Student: The target is a DUF6950 domain-containing protein: MTLSEFVALPHRFRWGGQGGDDCLMFCATWVAEVTGIDPVAEYRGTYRTEEEAAAIIASAGGIVPLVDRMAARAGFQRTDDPQDGDIGVVVAPVGVAGDLKEIGAIRFGPIWLALGPAGVVGKKAEFVAAWRLTV
The starting antibody Fv is: VH: QVELVQSGAEVKKPGESLKISCKGSGYTDTPIKFGWVRQAPGKGLEWMGIINLINSEARYSPSFQGQVTISADKSISTAYLQWSSLKASDTAMYYCATFNIKDMALDYWGQGTLVTVSS VL: DIALTQPASVSGSPGQSITISCTGTSSDVGDFDFVSWYQQHPGKAPKLMIYDVSKRPSGVSNRFSGSKSGNTASLTISGLQAEDEADYYCSSSSDDFSSSVFGGGTKLTVL

The predicted pose of the binder on its target:
Amino acid sequence: MTLSEFVALPHRFRWGGQGGDDCLMFCATWVAEVTGIDPVAEYRGTYRTEEEAAAIIASAGGIVPLVDRMAARAGFQRTDDPQDGDIGVVVAPVGVAGDLKEIGAIRFGPIWLALGPAGVVGKKAEFVAAWRLTV
Amino acid sequence: QVELVQSGAEVKKPGESLKISCKGSGYTDTPIKFGWVRQAPGKGLEWMGIINLINSEARYSPSFQGQVTISADKSISTAYLQWSSLKASDTAMYYCATFNIKDMALDYWGQGTLVTVSS
Amino acid sequence: DIALTQPASVSGSPGQSITISCTGTSSDVGDFDFVSWYQQHPGKAPKLMIYDVSKRPSGVSNRFSGSKSGNTASLTISGLQAEDEADYYCSSSSDDFSSSVFGGGTKLTVL
């Protein structure tokens, strides 16, 4: 499946990634599509709220260390030059208040694709870290 | 090369139904959504709505929500714009165009379908 | 809904540069990240001239350039030619790929 085809699927937002995805699970689903490895299989279905997700992220030392571990399982390595299909952590406004938060996203041309409650959106955002599949 | 071919001009009376079409060909790897744009005689461009051909999900401008139906048949790469009961104010040129997600723009346009509604 | 405001008309002489402005309302400044410009000759379909604020599709002359400052985007046409006489529309696209808004259009006359 191409990235273009993946973006067009009916992605549903669900905390914990059971019957849908959240912003990190969206990236993990793309990784699984490319590699056949679900790097978050142990987390899928183990939480159902934003607060529970935040607790998991906090216990990992933050979103970037968490994604580092997941990316390594699937053969993704850090990159400083994001390209199509790379996964990343970006800073973007979320929610009605527009608070800046670190979120998982997928690079697609000049934008970052993120999954939120209203579906997939494209953002011009500053990335904090990015990872590419190494072959 | 993407090409959009729209159905021919229509002359209708108020209260009649109408369904016009837009058939696409020549797609590449880029995901394509079909947008519909209205242009009343001597007026500017108005966004009506868009459809995702893969899942047939349509989204509408607030001005057109409930006024028209956007649908698709992906097996023939065709999008549709439909009225259940035409009004004289529906007299306009109707364009379809492809929305390119990477460009965030309407990159290829059909030739337009002129709809004339007169009593 | 975002309103995009364009001047109704602009004019220039052959060889001059002209600029057409497009101003968005304040409540939707974030949506102004994805600005495009369309040229429409009489009786013809619109043609994409600029996307993503400043990028040109293949086959569009480098006489056409785009820029943005705050919530105002600009289309600049240098070396004005008779065939540039047309209507020009700006557009802003939503980040969820589901909607666009057009400006009211600007008629360019080449004197």
């Amino acid at each position: 499946m191409t990235l273009s085809e993946f973006v067009a699927l009916p992605h549903r937002f669900r905390w914990g990634g059971q019957g849908g995805d959240d912003c990190l699970m969206f990236c993990a689903t793309w990784v699984a599509e490319v590699t056949g490895i679900d790097p978050v299989a142990e987390y899928r279905g183990t939480y159902r709220t934003e607060e529970e997700a935040a607790a998991i992220i906090a216990s990992a030392g933050g979103i970037v260390p968490l994604v580092d571990r997941m990316a390594a399982r699937a053969g993704f390595q850090r990159t400083d030059d994001p390209q199509d299909g790379d996964i990343g952590v970006v800073v973007a406004p979320v929610g009605v208040a527009g608070d800046l938060k670190e979120i998982g996203a997928i690079r697609f041309g000049p934008i970052w694709l993120a999954l939120g409650p209203a579906g997939v959106v494209g953002k011009k955002a500053e990335f904090v870290a990015a990872w590419r599949l190494t072959v | 090369q993407v090409e959009l071919v729209q159905s021919g001009a229509e002359v209708k009376k108020p209260g009649e139904s109408l369904k016009i079409s837009c058939k696409g060909s020549g797609y590449t790897d880029t995901p394509i959504k079909f947008g519909w744009v209205r242009q009343a005689p001597g007026k500017g461009l108005e966004w009506m709505g868009i459809i995702n051909l893969i899942n047939s999900e349509a989204r509408y401008s607030p001005s057109f929500q409930g006024q028209v139906t956007i649908s698709a048949d992906k097996s023939i790469s065709t999008a549709y714009l439909q009225w259940s009961s035409l009004k004289a104010s529906d007299t306009a040129m109707y364009y379809c165009a492809t929305f390119n997600i990477k460009d965030m723009a309407l990159d290829y346009w059909g030739q337009g379908t002129l709809v004339t509604v007169s009593s | 809904d975002i309103a995009l405001t364009q001047p109704a008309s602009v004019s220039g002489s052959p060889g001059q540069s002209i600029t057409i402005s497009c101003t968005g309302t304040s409540s939707d400044v974030g949506d102004f990240d994805f600005v495009s410009w369309y040229q429409q000759h009489p009786g013809k379909a619109p043609k994409l001239m600029i996307y993503d604020v400043s990028k040109r599709p293949s086959g569009v002359s480098n006489r056409f350039s785009g820029s943005k400052s705050g919530n105002t985007a600009s289309l600049t046409i240098s070396g004005l030619q008779a065939e540039d006489e047309a209507d020009y529309y700006c557009s802003s696209s939503s980040d969820d790929f589901s909607s666009s808004v057009f400006g009211g259009g600007t008629k360019l006359t080449v004197l």
How does it sit?

Tutor: All structures and binding outcomes here come from prediction, not measurement. Numbering is sequential along each chain; binder residues carry VH or VL, and the rest are the target's.

VL D95 pairs backbones with G122 on a target strand and forms a salt bridge with K123. VL D52 bridges to K124, while VL F34 and VL F97 lie against I111 and its neighbours. VH K102 pairs with D84, VH I101 meets F108, and CDR-H2 reaches the helix at A8.

Student: What is the expected affinity change for VH T30→V with VL D95→M?

Tutor: A large decrease, with no reliable pose. VH T30 only grazes S4, so losing the VL D95 salt bridge to K123 seems the likelier cause, though neither substitution is isolated.

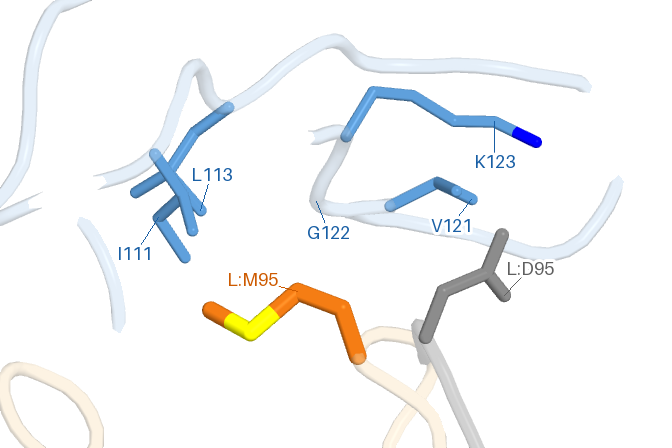
VL D95→M near V121, G122 and K123, with the old side chain gray, the new one orange and target residues blue. Here and below, any dashes link polar atoms that lie close in one sampled model; some don't hold up in repeat predictions, and the text doesn't count them.

Student: If VL V53→D and VL D95→E were the only differences, would binding remain the same?

Tutor: No, it is predicted to increase, and this becomes the parent sequence, the best so far. In CDR-L2, VL V53 has no steady contact, whereas aspartate forms a salt bridge with K124. VL E95 keeps the old CDR-L3 contacts and adds packing against K123. Both acids plausibly suit these lysines, although VH N52 loses its hydrogen bond to A8.

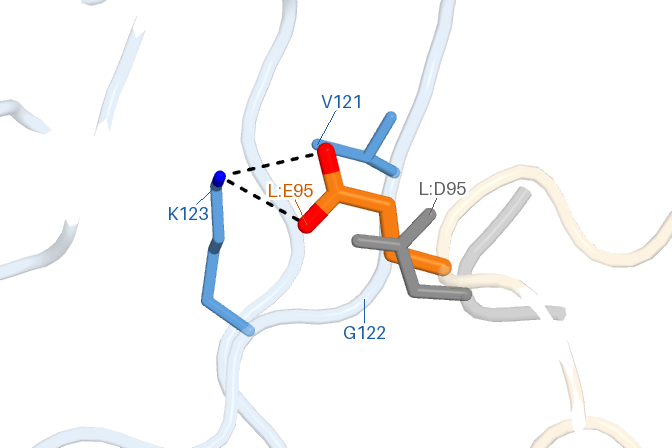
VL D95→E beside V121, G122 and K123.

Student: Would VL E95→L with VL F97→Y hurt how this binder sticks?

Tutor: Yes, it's predicted to hurt badly, and the placement becomes uncertain. Leucine cannot form the K123 salt bridge, and tyrosine adds a polar hydroxyl to a ring that rests on V120 and V121. Either could be responsible.

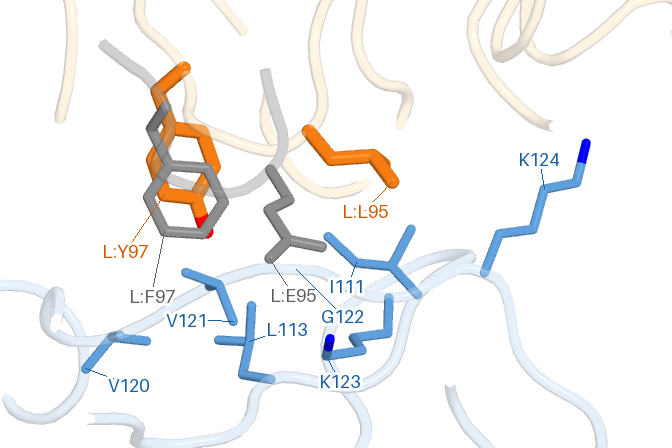
VL E95→L and VL F97→Y near I111, L113 and V120 through K124.

Student: Does VL F34→L with VL E95→D sacrifice binding strength?

Tutor: Yes, predicted strength falls sharply, with no dependable pose. In the parent sequence, the VL F34 ring in CDR-L1 covers I111, K123 and K124, and VL E95 also leans on K123. Shrinking both may strip away that packing.

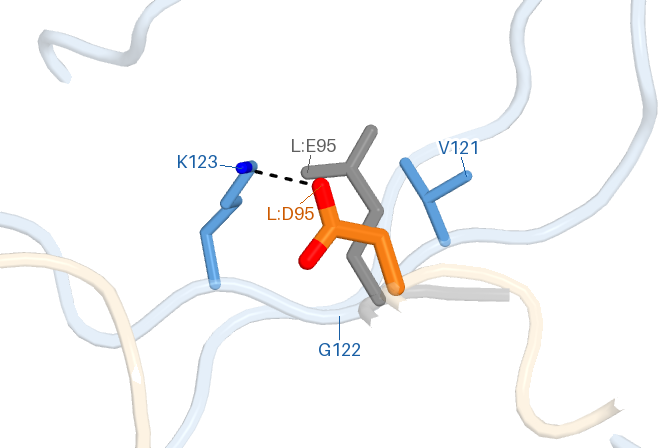
VL E95→D beside V121, G122 and K123.

Student: Is binding gained or reduced with VL F34→L alone?

Tutor: Greatly reduced in the prediction, again without a clear pose. This substitution suffices to do the damage, suggesting that this parent sequence relies on the broad ring against I111 and the lysines.

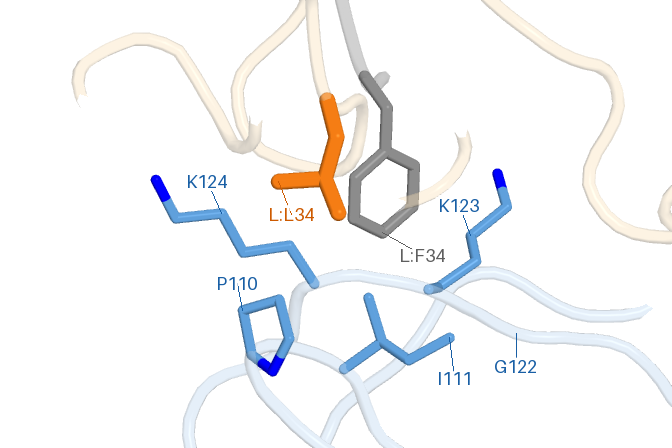
VL F34→L near I111, K123 and K124.

Student: What affinity change is expected for VL D33→Y with VL E95→F?

Tutor: A large decrease, and the binder cannot be placed reliably. VL D33 bonds to K124 through backbone, which tyrosine could in principle preserve. Replacing K123's acidic partner with a bulky ring is the more obvious suspect, but the trial cannot separate them.

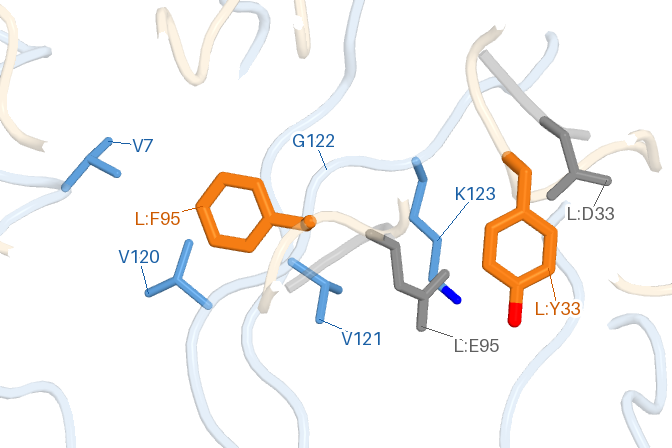
VL E95→F and VL D33→Y, laid onto the earlier design's pose, near V7 and V120 through K123.

Student: If VH K33→F were the only difference from the parent sequence, would binding stay the same?

Tutor: No, predicted binding increases, and the substitution is kept. Neither side chain at this CDR-H1 position steadily touches the target. However, VH I32 now meets S4, and VH N52 regains its bond to the A8 backbone, so the benefit may be indirect, through better seating against the helix.

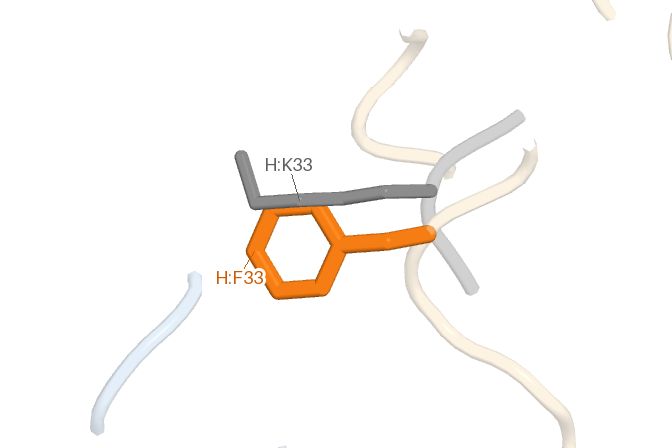
VH K33→F, with no target residue close enough to be drawn.

Student: Would VL F97→I hurt binding?

Tutor: Yes, it's predicted to hurt severely, leaving no trustworthy pose. VL F97 spans V7, V120, V121 and G122. Isoleucine is also hydrophobic, but its smaller, branched shape probably cannot cover that surface.

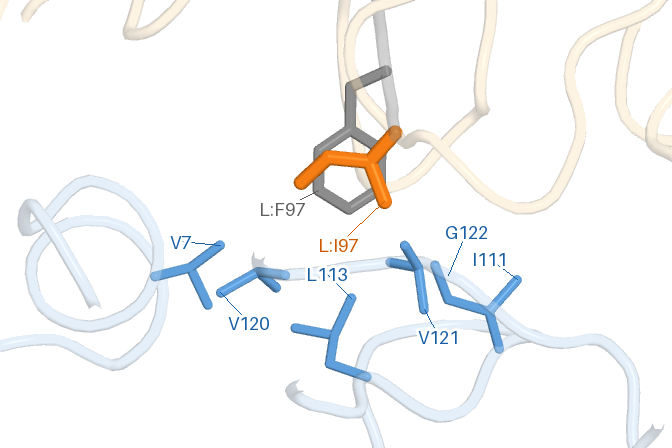
VL F97→I among V7, L113, V120 and V121.

Student: Does VH D103→Y with VL F34→L sacrifice binding strength?

Tutor: No, predicted strength improves, and both carry forward. VL L34 keeps I111 and K124 but gives up the ring's contacts with P110 and K123. VH position 103, in CDR-H3, has no steady contact before or after. Elsewhere, VH F33 and VH N52 gain packing against A8, and VH I54 against E5.

Since the same leucine is damaging in the earlier parent sequence, its effect evidently depends on context. Perhaps a better seated VH makes the ring dispensable.

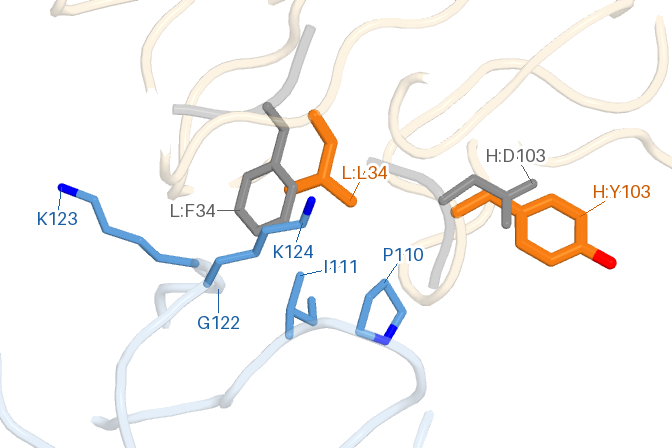
VL F34→L and VH D103→Y, with P110, I111, K123 and K124.

Student: Is binding gained or reduced with VH D29→S and VH K102→G?

Tutor: Reduced, by prediction. VH position 29 makes no steady contact either way. VH K102 pairs with D84 and lies along F108 and G109, whereas glycine merely brushes that region, which probably explains the loss. The K123 salt bridge also shifts from VL E95 to VL D33.

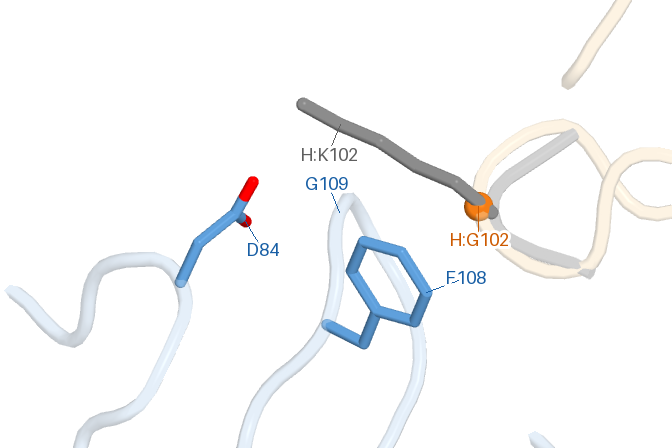
VH K102→G near D84, F108 and G109.

Student: What is the expected affinity change for VH I54→E with VH M104→F?

Tutor: A large decrease. VH I54 touches E5, A8 and L9, while glutamate retains only A8 and may be repelled by E5. VH position 104 meets I111 with either side chain, though the ring's bulk could contribute. VH N55 also loses P10, and VL F32 loses K124 and A125.

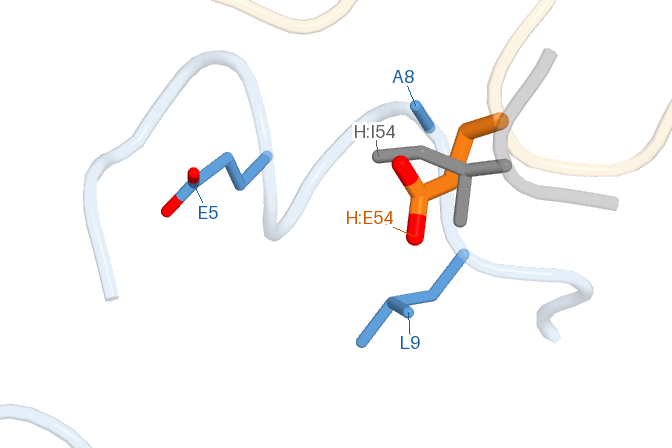
VH I54→E beside E5, A8 and L9.

Student: If VL L34→F and VL E95→D were the only differences, would binding remain the same?

Tutor: No, it is predicted to decrease. The restored ring regains K123, and aspartate keeps the glutamate's contacts, so the local picture doesn't explain it. The cost may lie elsewhere: packing is lost between VH N52 and A8, VH I54 and E5, and VL F32 and K124.

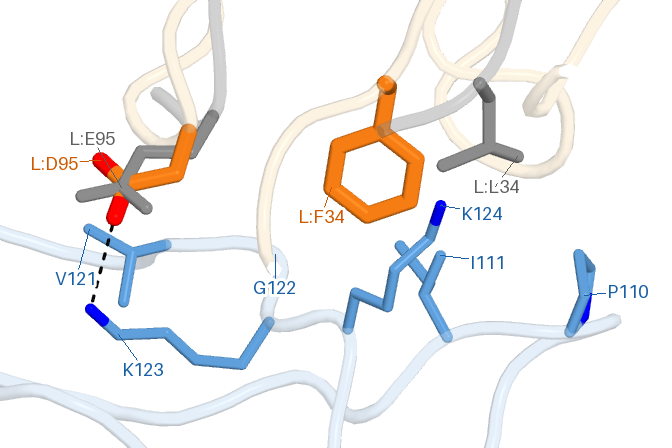
VL E95→D and VL L34→F near I111 and V121 through K124.

Student: Would VH I32→R with VL F32→I hurt how it sticks?

Tutor: Yes, it's predicted to hurt greatly, and no convincing pose emerges. Arginine puts a long, charged chain where VH I32 fits against S4 and E5, while VL loses a ring lying along K123, K124 and A125. Either might disrupt the fit.

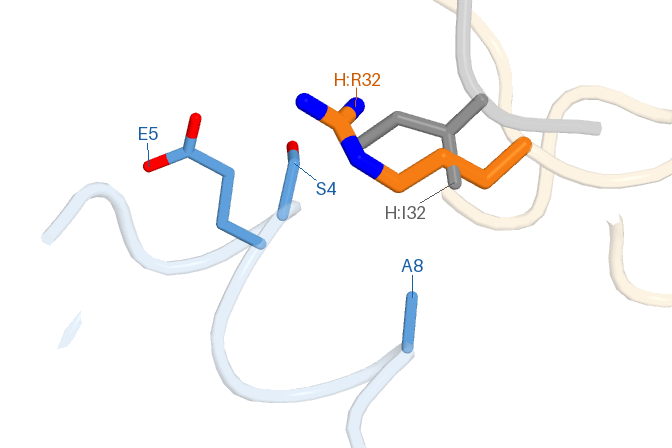
VH I32→R near S4, E5 and A8.

Student: Does VH I32→P sacrifice binding strength?

Tutor: Yes, predicted strength drops. Proline keeps S4 but trades E5 for A8. It may cover the helix less well, or its constrained backbone may distort CDR-H1.

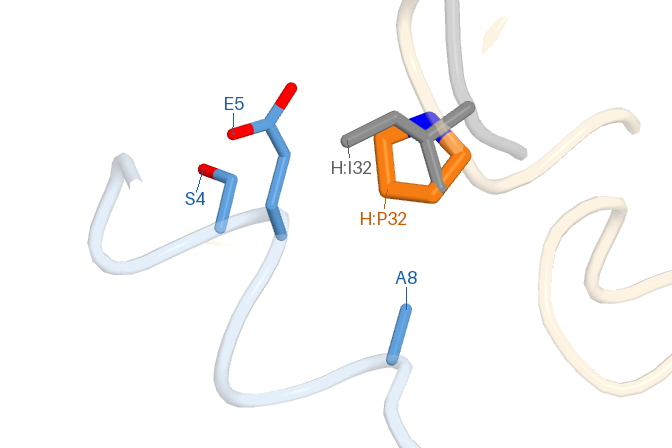
VH I32→P near S4, E5 and A8.

Student: Which design is best overall?

Tutor: The one carrying VH K33→F, VH D103→Y, VL F34→L, VL V53→D and VL D95→E. It has a confidently modelled interface and is predicted to bind far better than the start: VH: QVELVQSGAEVKKPGESLKISCKGSGYTDTPIFFGWVRQAPGKGLEWMGIINLINSEARYSPSFQGQVTISADKSISTAYLQWSSLKASDTAMYYCATFNIKYMALDYWGQGTLVTVSS VL: DIALTQPASVSGSPGQSITISCTGTSSDVGDFDLVSWYQQHPGKAPKLMIYDDSKRPSGVSNRFSGSKSGNTASLTISGLQAEDEADYYCSSSSEDFSSSVFGGGTKLTVL

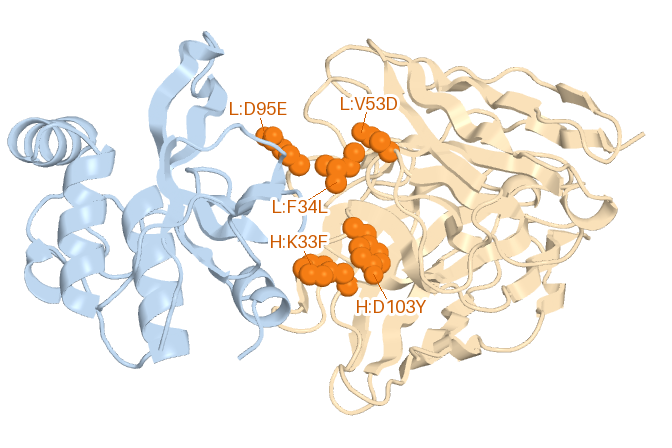
The final complex, with the target pale blue, the binder pale orange and side chains that differ from the start as orange spheres.

Student: What does this target want from a binder?

Tutor: The predictions favor acids facing its lysines: VL E95 at K123, with its backbone paired to G122, and VL D52 and VL D53 at K124. They favor phenylalanine at VL 97 over V120 and V121, lysine at VH 102 beside D84, and hydrophobic VH I32, VH F33 and VH I54 along the helix.

They argue against a smaller side chain at VL 97 or proline at VH 32. From paired substitutions, and so less certainly, they disfavor hydrophobic residues at VL 95, an acid at VH 54 and glycine at VH 102. At VL 34, they support giving up the ring only in the design that also has VH F33 and VH Y103.